Our target is the ferric uptake regulation protein from Clostridia, a member of a family of bacterial regulators that control genes in response to iron.

Here is the target sequence: MKKAQYKTRQLFEIEDFLKNNENKHVTVNDIILFFKEQGKNIGKATIYRHLERMVSDGIVHKYMLETGDSACFEYVESEDTHQVCFHCKCEKCGKLIHLKCSELSLIGEHLRDEHGFDIDHARTVFYGTCNECRE

And here is our starting design, an 84-residue minibinder: SNDEEIMENIFGEAMEAFYKLEANHPTQKEREALVEKMKEKALKKLRKIGRIKEFIEYLEELLDELAEYSRQFIEALIEALKNN

Computed backbone of the complex, before any changes:
């Protein structure tokens, strides 16, 4: 009872932090710092449990960055809950571009519907060259 | 308690290592190697306090909170711990 209540409050605080940092890549260390600035200590295990639950519920997207120290998390707006995020990585500068693109979503549906193949979006990265590294 | 903190720290370290590995597009062999590494690390710490079975139960209770690939990793860790 008390443990479940405390856990629920921390969950809301993490969710609100992610909402207020919309379209930013938030790491576990960012969340730890957020709590410390309020004079609070929170363990990594607690943060991972809450983030994993939010990812499983579709409230948060988890990104596995090729060059980062840890995963990043991004709050999912309710209007975008059904749009899939794709990733492009520049091989020259290492920039990771996050795409929410209806045309790519249609390709994913086509693969599923016509070819019986489900894209693993969490592990799919398009490699290429970004506009800044061209010319 | 101190024992619960140790178990939570082991889980946190395992998750952090898992996220770092997955970011590097690992082979299946590399995923299996991480499971073995985390098993050995967990056993080393948990044998000192005699809480191996409690840690397995702790992980099993967490599974429903985990997303698909994190769940698969923790399930593999549980199986490795049971077969030590």
């Amino acid at each position: 009872m008390k443990k479940a209540q405390y856990k629920t409050r921390q969950l809301f605080e993490i969710e609100d932090f992610l909402k207020n940092n919309e379209n930013k890549h938030v790491t576990v260390n960012d969340i730890i710092l957020f709590f410390k600035e309020q004079g609070k200590n929170i363990g990594k295990a607690t943060i991972y449990r809450h983030l994993e639950r939010m990812v499983s519920d579709g409230i948060v997207h988890k990104y596995m960055l090729e060059t980062g120290d840890s995963a990043c998390f991004e709050y999912v707006e309710s209007e975008d809950t059904h749009q899939v995020c794709f990733h492009c990585k520049c091989e020259k500068c290492g920039k990771l571009i996050h795409l929410k693109c209806s045309e790519l979503s249609l390709i994913g549906e086509h693969l599923r519907d016509e070819h019986g193949f489900d894209i693993d979006h969490a592990r799919t990265v398009f490699y290429g060259t970004c506009n800044e590294c061209r010319e | 308690s101190n024992d619960e903190e140790i178990m939570e720290n082991i889980f946190g370290e395992a998750m952090e290592a898992f996220y770092k590995l997955e970011a590097n597009h690992p082979t299946q062999k590399e995923r299996e190697a991480l499971v073995e590494k985390m098993k050995e690390k967990a056993l080393k710490k948990l044998r000192k306090i005699g809480r191996i079975k409690e840690f397995i139960e702790y992980l099993e209770e967490l599974l429903d909170e985990l997303a698909e690939y994190s769940r698969q990793f923790i399930e593999a860790l549980i199986e490795a711990l049971k077969n030590n």

The site centres on a target helix bearing Lys44, Ala45, Tyr48, Arg49, Glu52 and Arg53. It extends across the strand residues Lys62 and Phe73 to loops carrying Met64, Leu65 and Arg123. The binder meets it mainly with its first helix and the stretch from the end of its third helix into its fourth.

Every structure and every effect on binding here is a computational prediction, with nothing measured. Each candidate is made from the current lead, initially the starting design, and compared with it.

Does K20I damage binding to the target? It doesn't; predicted binding is stable. Lys20, in the binder's first helix, only grazes target Asp69, whereas isoleucine rests against target Met64, Asp69 and Ser70. Elsewhere, binder Tyr19 gains a contact, but Glu65, Ala67 and Tyr69 lose some of theirs. Gains and losses may cancel, and we stay with lysine.

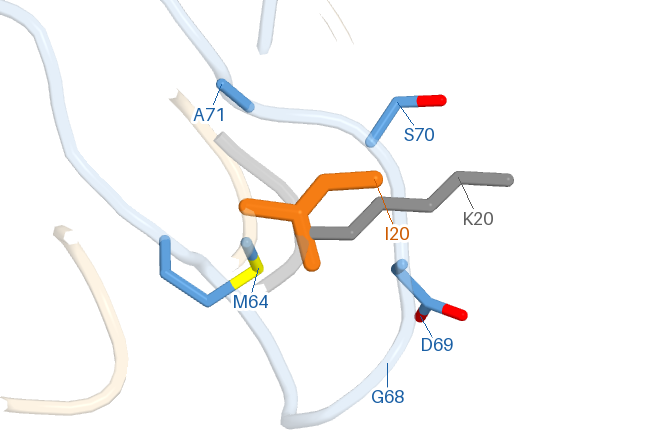
K20I near target Met64, Asp69 and Ser70, with the old side chain in gray, the new one in orange and target residues in blue. Only one of the repeated predictions is pictured each time, with dashes for its possible hydrogen bonds; a bond that most other predictions lack is treated as absent in the text.

How would you classify the effect of E8D on affinity: enhancing, neutral or detrimental? Neutral, by prediction. Glu8, in the binder's first helix, lies against target Ala45. The shorter aspartate preserves both that contact and the negative charge, so the extra reach seems unnecessary. The current lead stands.

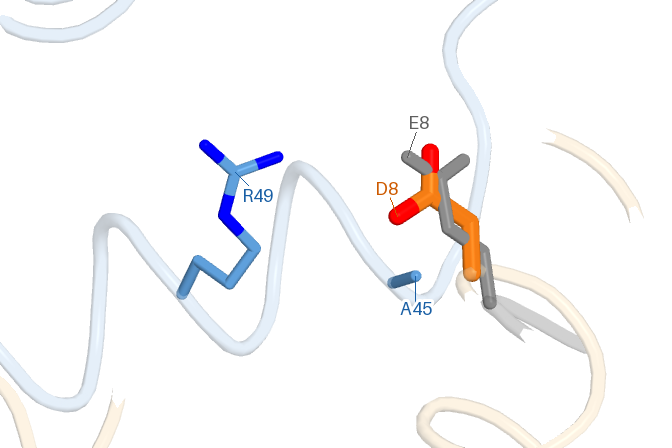
E8D beside target Ala45 and Arg49.

Would you keep the S70A candidate or drop it? Drop it; predicted binding suffers. Ser70, in the binder's fourth helix, hydrogen-bonds to target Glu52 and Lys62. Alanine lacks the hydroxyl needed for either bond, which probably explains the loss, although this candidate cannot be placed reliably on the target.

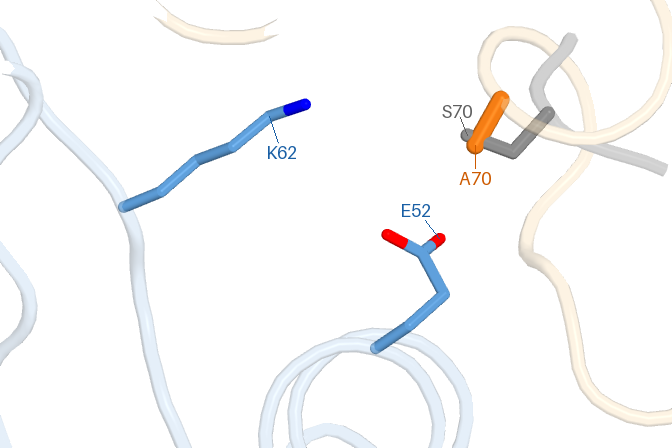
S70A with target Glu52 and Lys62.

Would E16R outcompete the current lead for the target? No, it is predicted to lose. Glu16, in the binder's first helix, forms a salt bridge with target Lys44. Arginine would set one positive charge against another. Repulsion is a reasonable inference, though the new binding arrangement is uncertain.

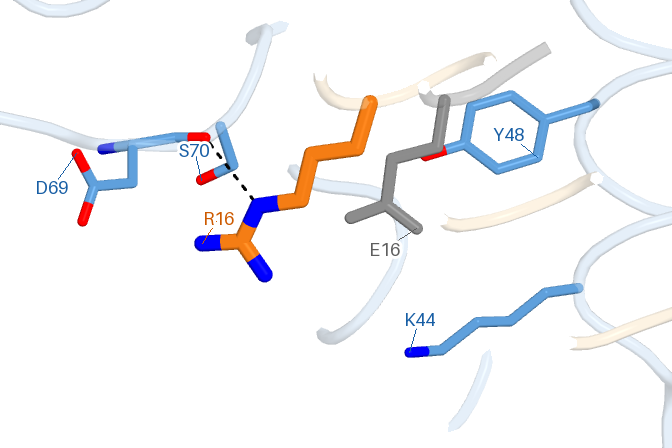
E16R among target Lys44, Tyr48, Asp69 and Ser70.

What's the binding outcome of M15Y? A predicted reduction. Met15, also in the binder's first helix, nestles against target Tyr48 and Glu52. Methionine is slender and flexible, and a rigid tyrosine ring may not fit the same space. We have no trustworthy structure of this complex to check against.

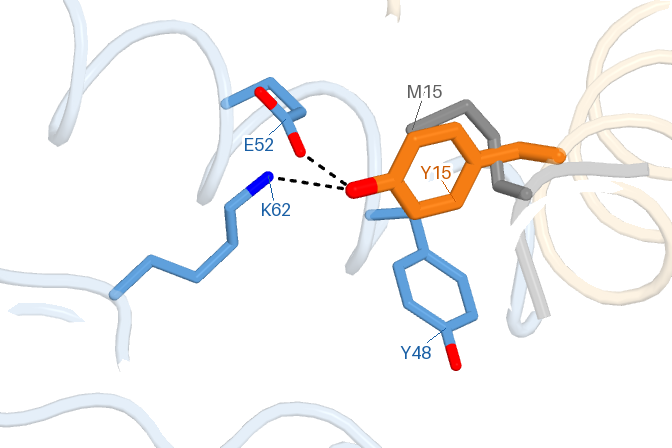
M15Y alongside target Tyr48, Glu52 and Lys62.

Does L62W harm binding? It does; computed binding suffers. Leu62, in the binder's third helix, leans on target Arg49, whose long side chain offers a hydrocarbon surface as well as a charge. With tryptophan the binder finds no well-defined position, perhaps because the double ring is too bulky here.

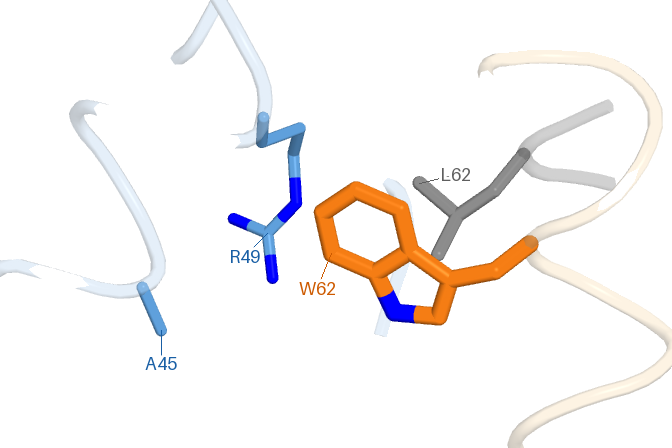
L62W next to target Ala45 and Arg49.

Is E16K enhancing, neutral or detrimental? Detrimental to predicted affinity. Like arginine, lysine cannot reproduce the salt bridge from binder Glu16 to target Lys44, and it too leaves the complex poorly defined. Two differently shaped positive residues give the same outcome, which points toward charge as the cause.

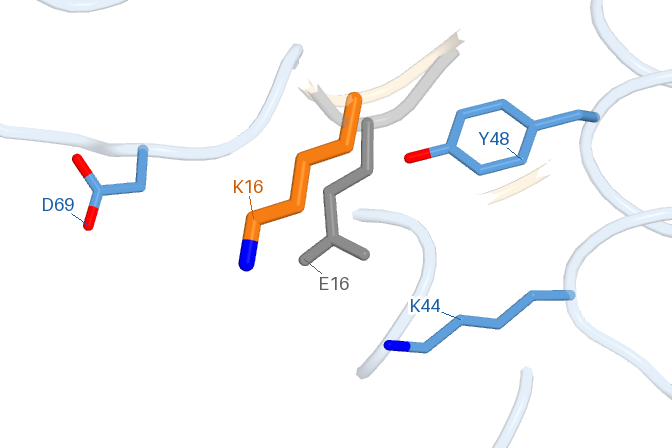
E16K with target Lys44, Tyr48 and Asp69.

Should we keep M15W or drop it? Drop it; binding is expected to weaken. Tryptophan puts a still larger ring system where binder Met15 meets target Tyr48 and Glu52. Its own contacts cannot be read with confidence, but being hydrophobic is apparently not enough at this position.

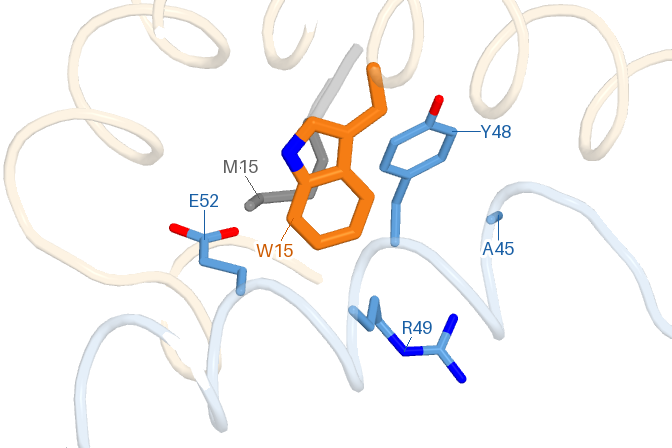
M15W among target Ala45, Tyr48, Arg49 and Glu52.

Would M15N beat the current lead to the target? No, as modelled it would plausibly lose. Asparagine is shorter and more polar than methionine and probably cannot supply the same packing against target Tyr48 and Glu52, though again no dependable structure emerges. Together, the mutations at binder position 15 suggest a need for a flexible, nonpolar side chain of moderate size.

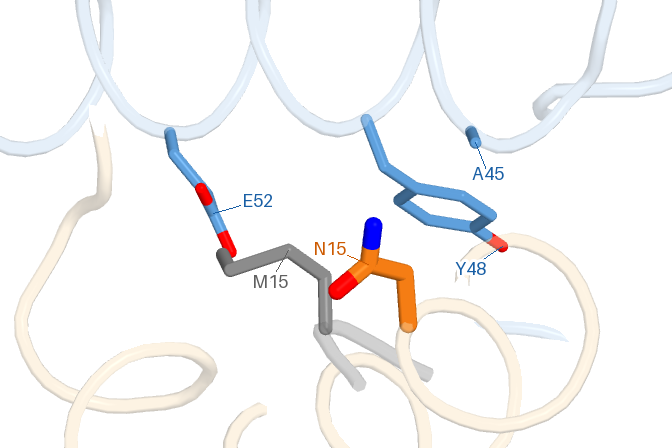
M15N beside target Ala45, Tyr48 and Glu52.

What does S70T do to binding? No meaningful shift is predicted. Threonine retains the hydrogen bond from binder position 70 to target Glu52 and also presses against that residue. The bond to target Lys62 goes, as does the packing of binder Tyr69 against target Asp120. Set beside alanine, this suggests that a small side chain with a hydroxyl is what counts. Serine stays.

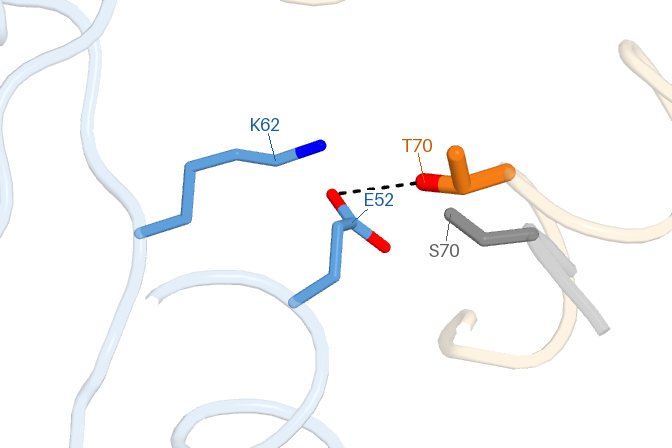
S70T with target Glu52 and Lys62.

Does N24K damage binding? It doesn't; predicted binding improves. At the end of the binder's first helix, asparagine and lysine alike only brush target Glu66. Binder His25 gains a hydrogen bond to the backbone of target Arg123, while binder Tyr69 loses its bond to target Asp120. Attraction between lysine and target Glu66 could help, but the contacts do not clearly explain the gain. This candidate becomes the current lead.

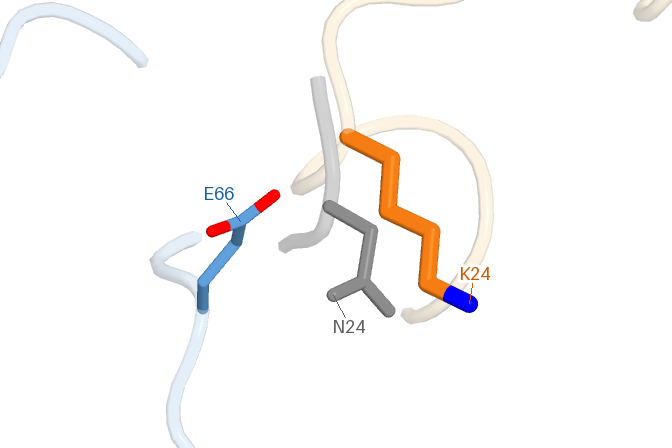
N24K near target Glu66.

How would you classify L66Y: enhancing, neutral or detrimental? Strongly detrimental, by prediction. Leu66 sits in the loop between the binder's third and fourth helices, tucked against target Glu52. Binder Tyr19, Ala67 and Ser70 all hydrogen-bond to that same glutamate, so a larger ring might disturb several interactions at once. That remains an inference, since the candidate's placement is unresolved.

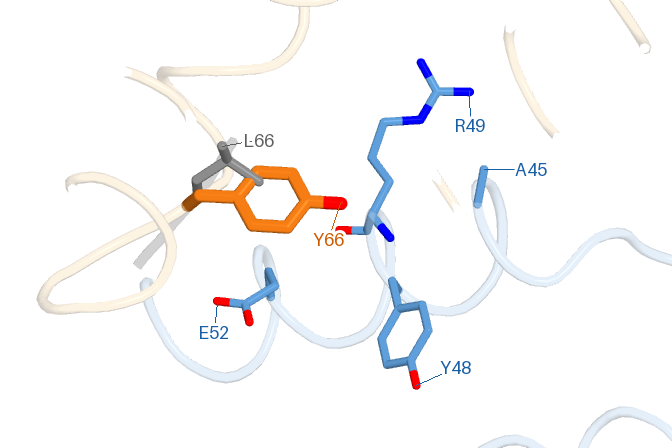
L66Y among target Ala45, Tyr48, Arg49 and Glu52.

Would you keep Y69D or drop it? Keep it; predicted binding improves greatly. In the current lead, Tyr69 of the fourth helix makes only glancing contact with target Asp120 and Arg123. Aspartate instead forms a salt bridge with target Lys62. Binder Glu22 also gains a backbone hydrogen bond with target Arg123, while binder Ala23 loses contact with target Leu65. The new charge lies near the negative target Glu52, but the salt bridge seems to outweigh that cost. We carry Y69D forward with N24K.

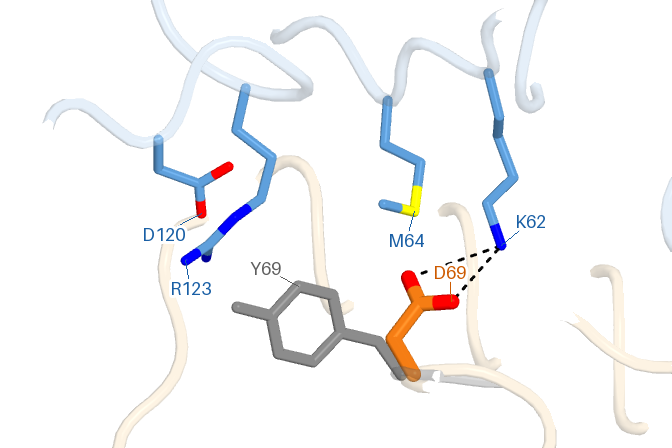
Y69D with target Lys62, Met64, Asp120 and Arg123.

Would Y19F outcompete the current lead? Plausibly not; they look evenly matched in the prediction. Tyr19, in the binder's first helix, lies among target Tyr48, Lys62, Met64, Ala71 and Phe73 and hydrogen-bonds to target Glu52. Phenylalanine gives up that bond and the Phe73 contact, and binder Glu22 loses its salt bridge to target Arg123. The remaining packing survives, suggesting that the ring matters more than the hydroxyl. We retain tyrosine.

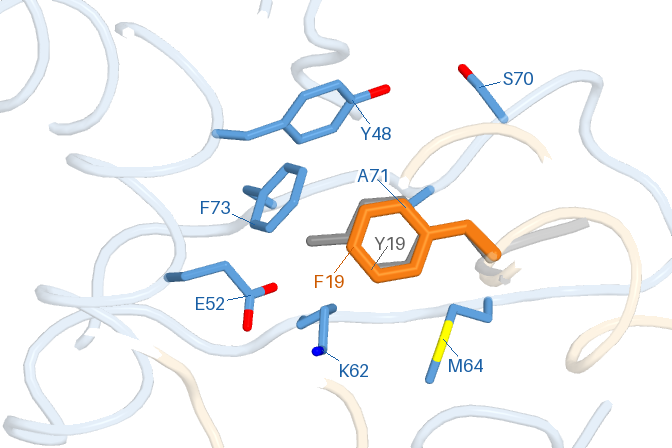
Y19F among target Tyr48, Glu52, Lys62, Met64, Ala71 and Phe73.

What's the binding outcome of G12V? A predicted improvement. Gly12, in the binder's first helix, has no side chain and scarcely reaches target Tyr48. Valine fits against target Lys44, Ala45 and Tyr48. Binder Glu16 also gains a hydrogen bond to that tyrosine, while binder Met15 loses contact with it. Filling an empty space probably accounts for the benefit, and G12V joins the current lead.

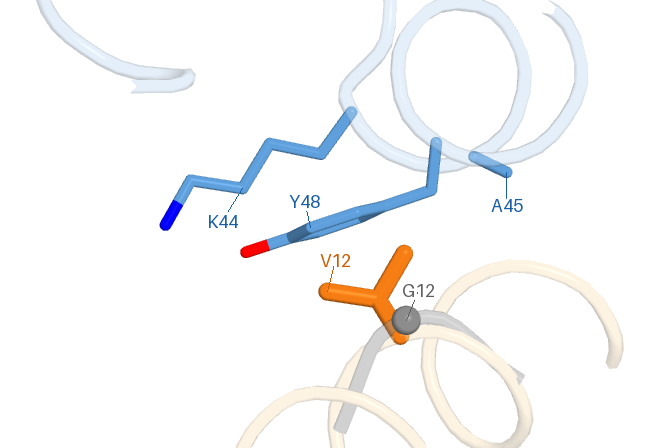
G12V beside target Lys44, Ala45 and Tyr48.

Does V12F hurt binding? It does; modelled binding weakens. At the same binder position, phenylalanine still touches target Lys44 and Tyr48 but loses valine's contact with Ala45. The space appears to suit a compact branched group better than either glycine or a large ring, so valine remains.

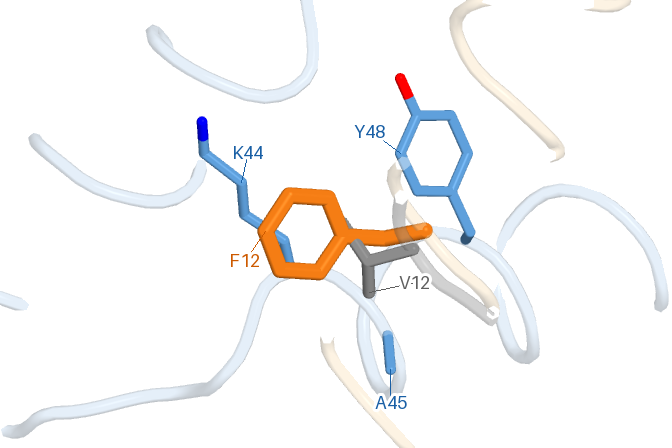
V12F beside target Lys44, Ala45 and Tyr48.

Is R31I enhancing, neutral or detrimental? Neutral for computed affinity. Arg31, in the binder's second helix, sits close to the similarly charged target Arg123. Isoleucine removes that pairing but makes no consistent contact of its own. Any repulsion was probably minor, and the current lead is unchanged.

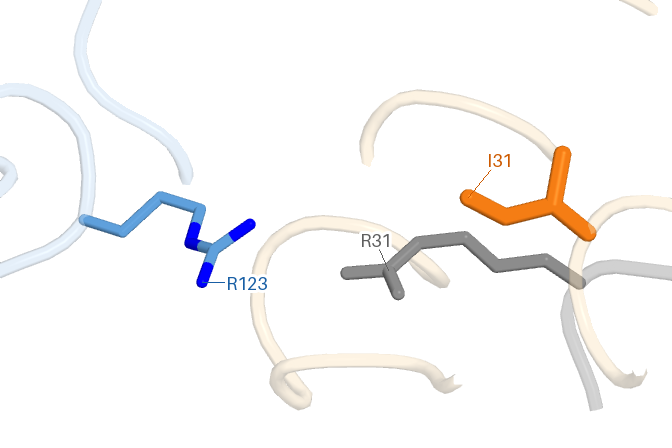
R31I near target Arg123.

Would you keep or drop E8D, now made on the current lead? Either way; predicted binding doesn't shift. As before, both acids at binder position 8 rest against target Ala45, even with valine now one helical turn away. We leave glutamate in place.

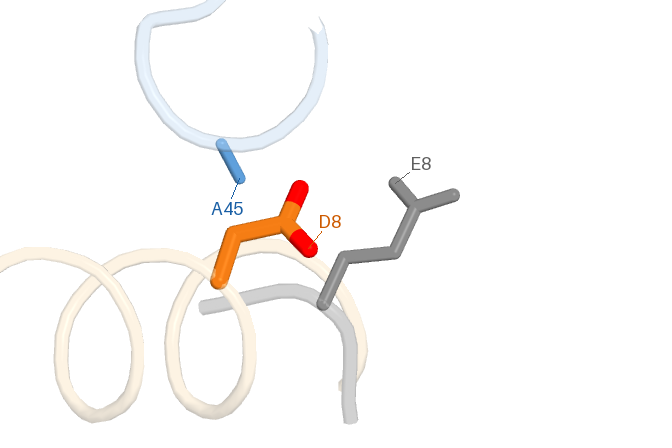
E8D next to target Ala45.

Would S70E outcompete the current lead? No, it is predicted to lose by a wide margin. Binder Ser70 hydrogen-bonds to target Glu52 and Lys62. Glutamate would bring a longer, negative side chain close to both target Glu52 and binder Asp69. Crowding and repulsion are likely explanations, though no reliable complex is available to confirm them.

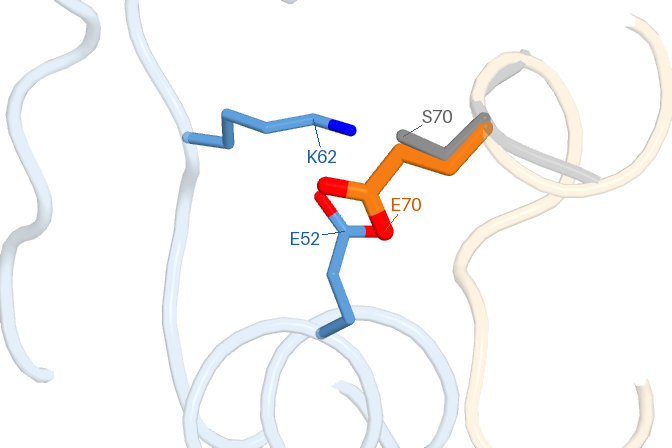
S70E laid onto the earlier design's pose, with target Glu52 and Lys62.

The best design overall therefore carries G12V, N24K and Y69D, and it is predicted to bind far better than the start.

Here is its sequence: SNDEEIMENIFVEAMEAFYKLEAKHPTQKEREALVEKMKEKALKKLRKIGRIKEFIEYLEELLDELAEDSRQFIEALIEALKNN

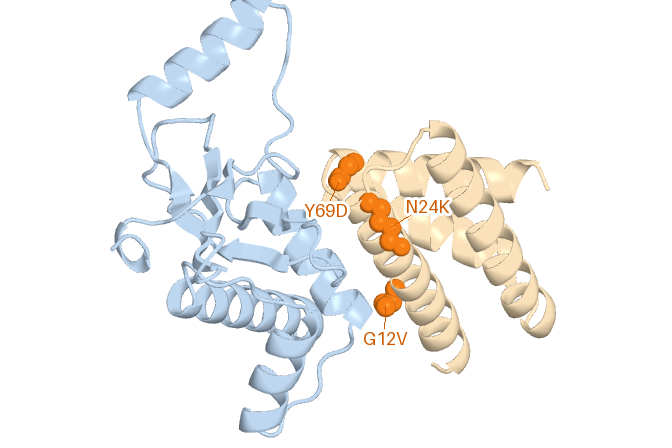
The whole final complex, with the target in pale blue, the binder in pale orange and the side chains that differ from the start as orange spheres.

So what does this target want from a binder? Along the binder's first helix, the predictions favor a compact valine at 12 against target Lys44, Ala45 and Tyr48, a flexible methionine at 15, a negative glutamate at 16 facing target Lys44, and lysine over asparagine at 24. Either tyrosine or phenylalanine supplies the aromatic packing at 19. Further along the binder, they favor leucines at 62 and 66 against target Arg49 and Glu52 respectively, aspartate at 69 to pair with target Lys62, and serine or threonine at 70 to hydrogen-bond to target Glu52.

Binder positions 8, 20 and 31 tolerate the mutations tried. What the predictions warn against is positive charge at 16, bulky rings at 12, 15, 62 or 66, a short polar residue at 15, and loss of the hydroxyl at 70, above all when glutamate takes its place.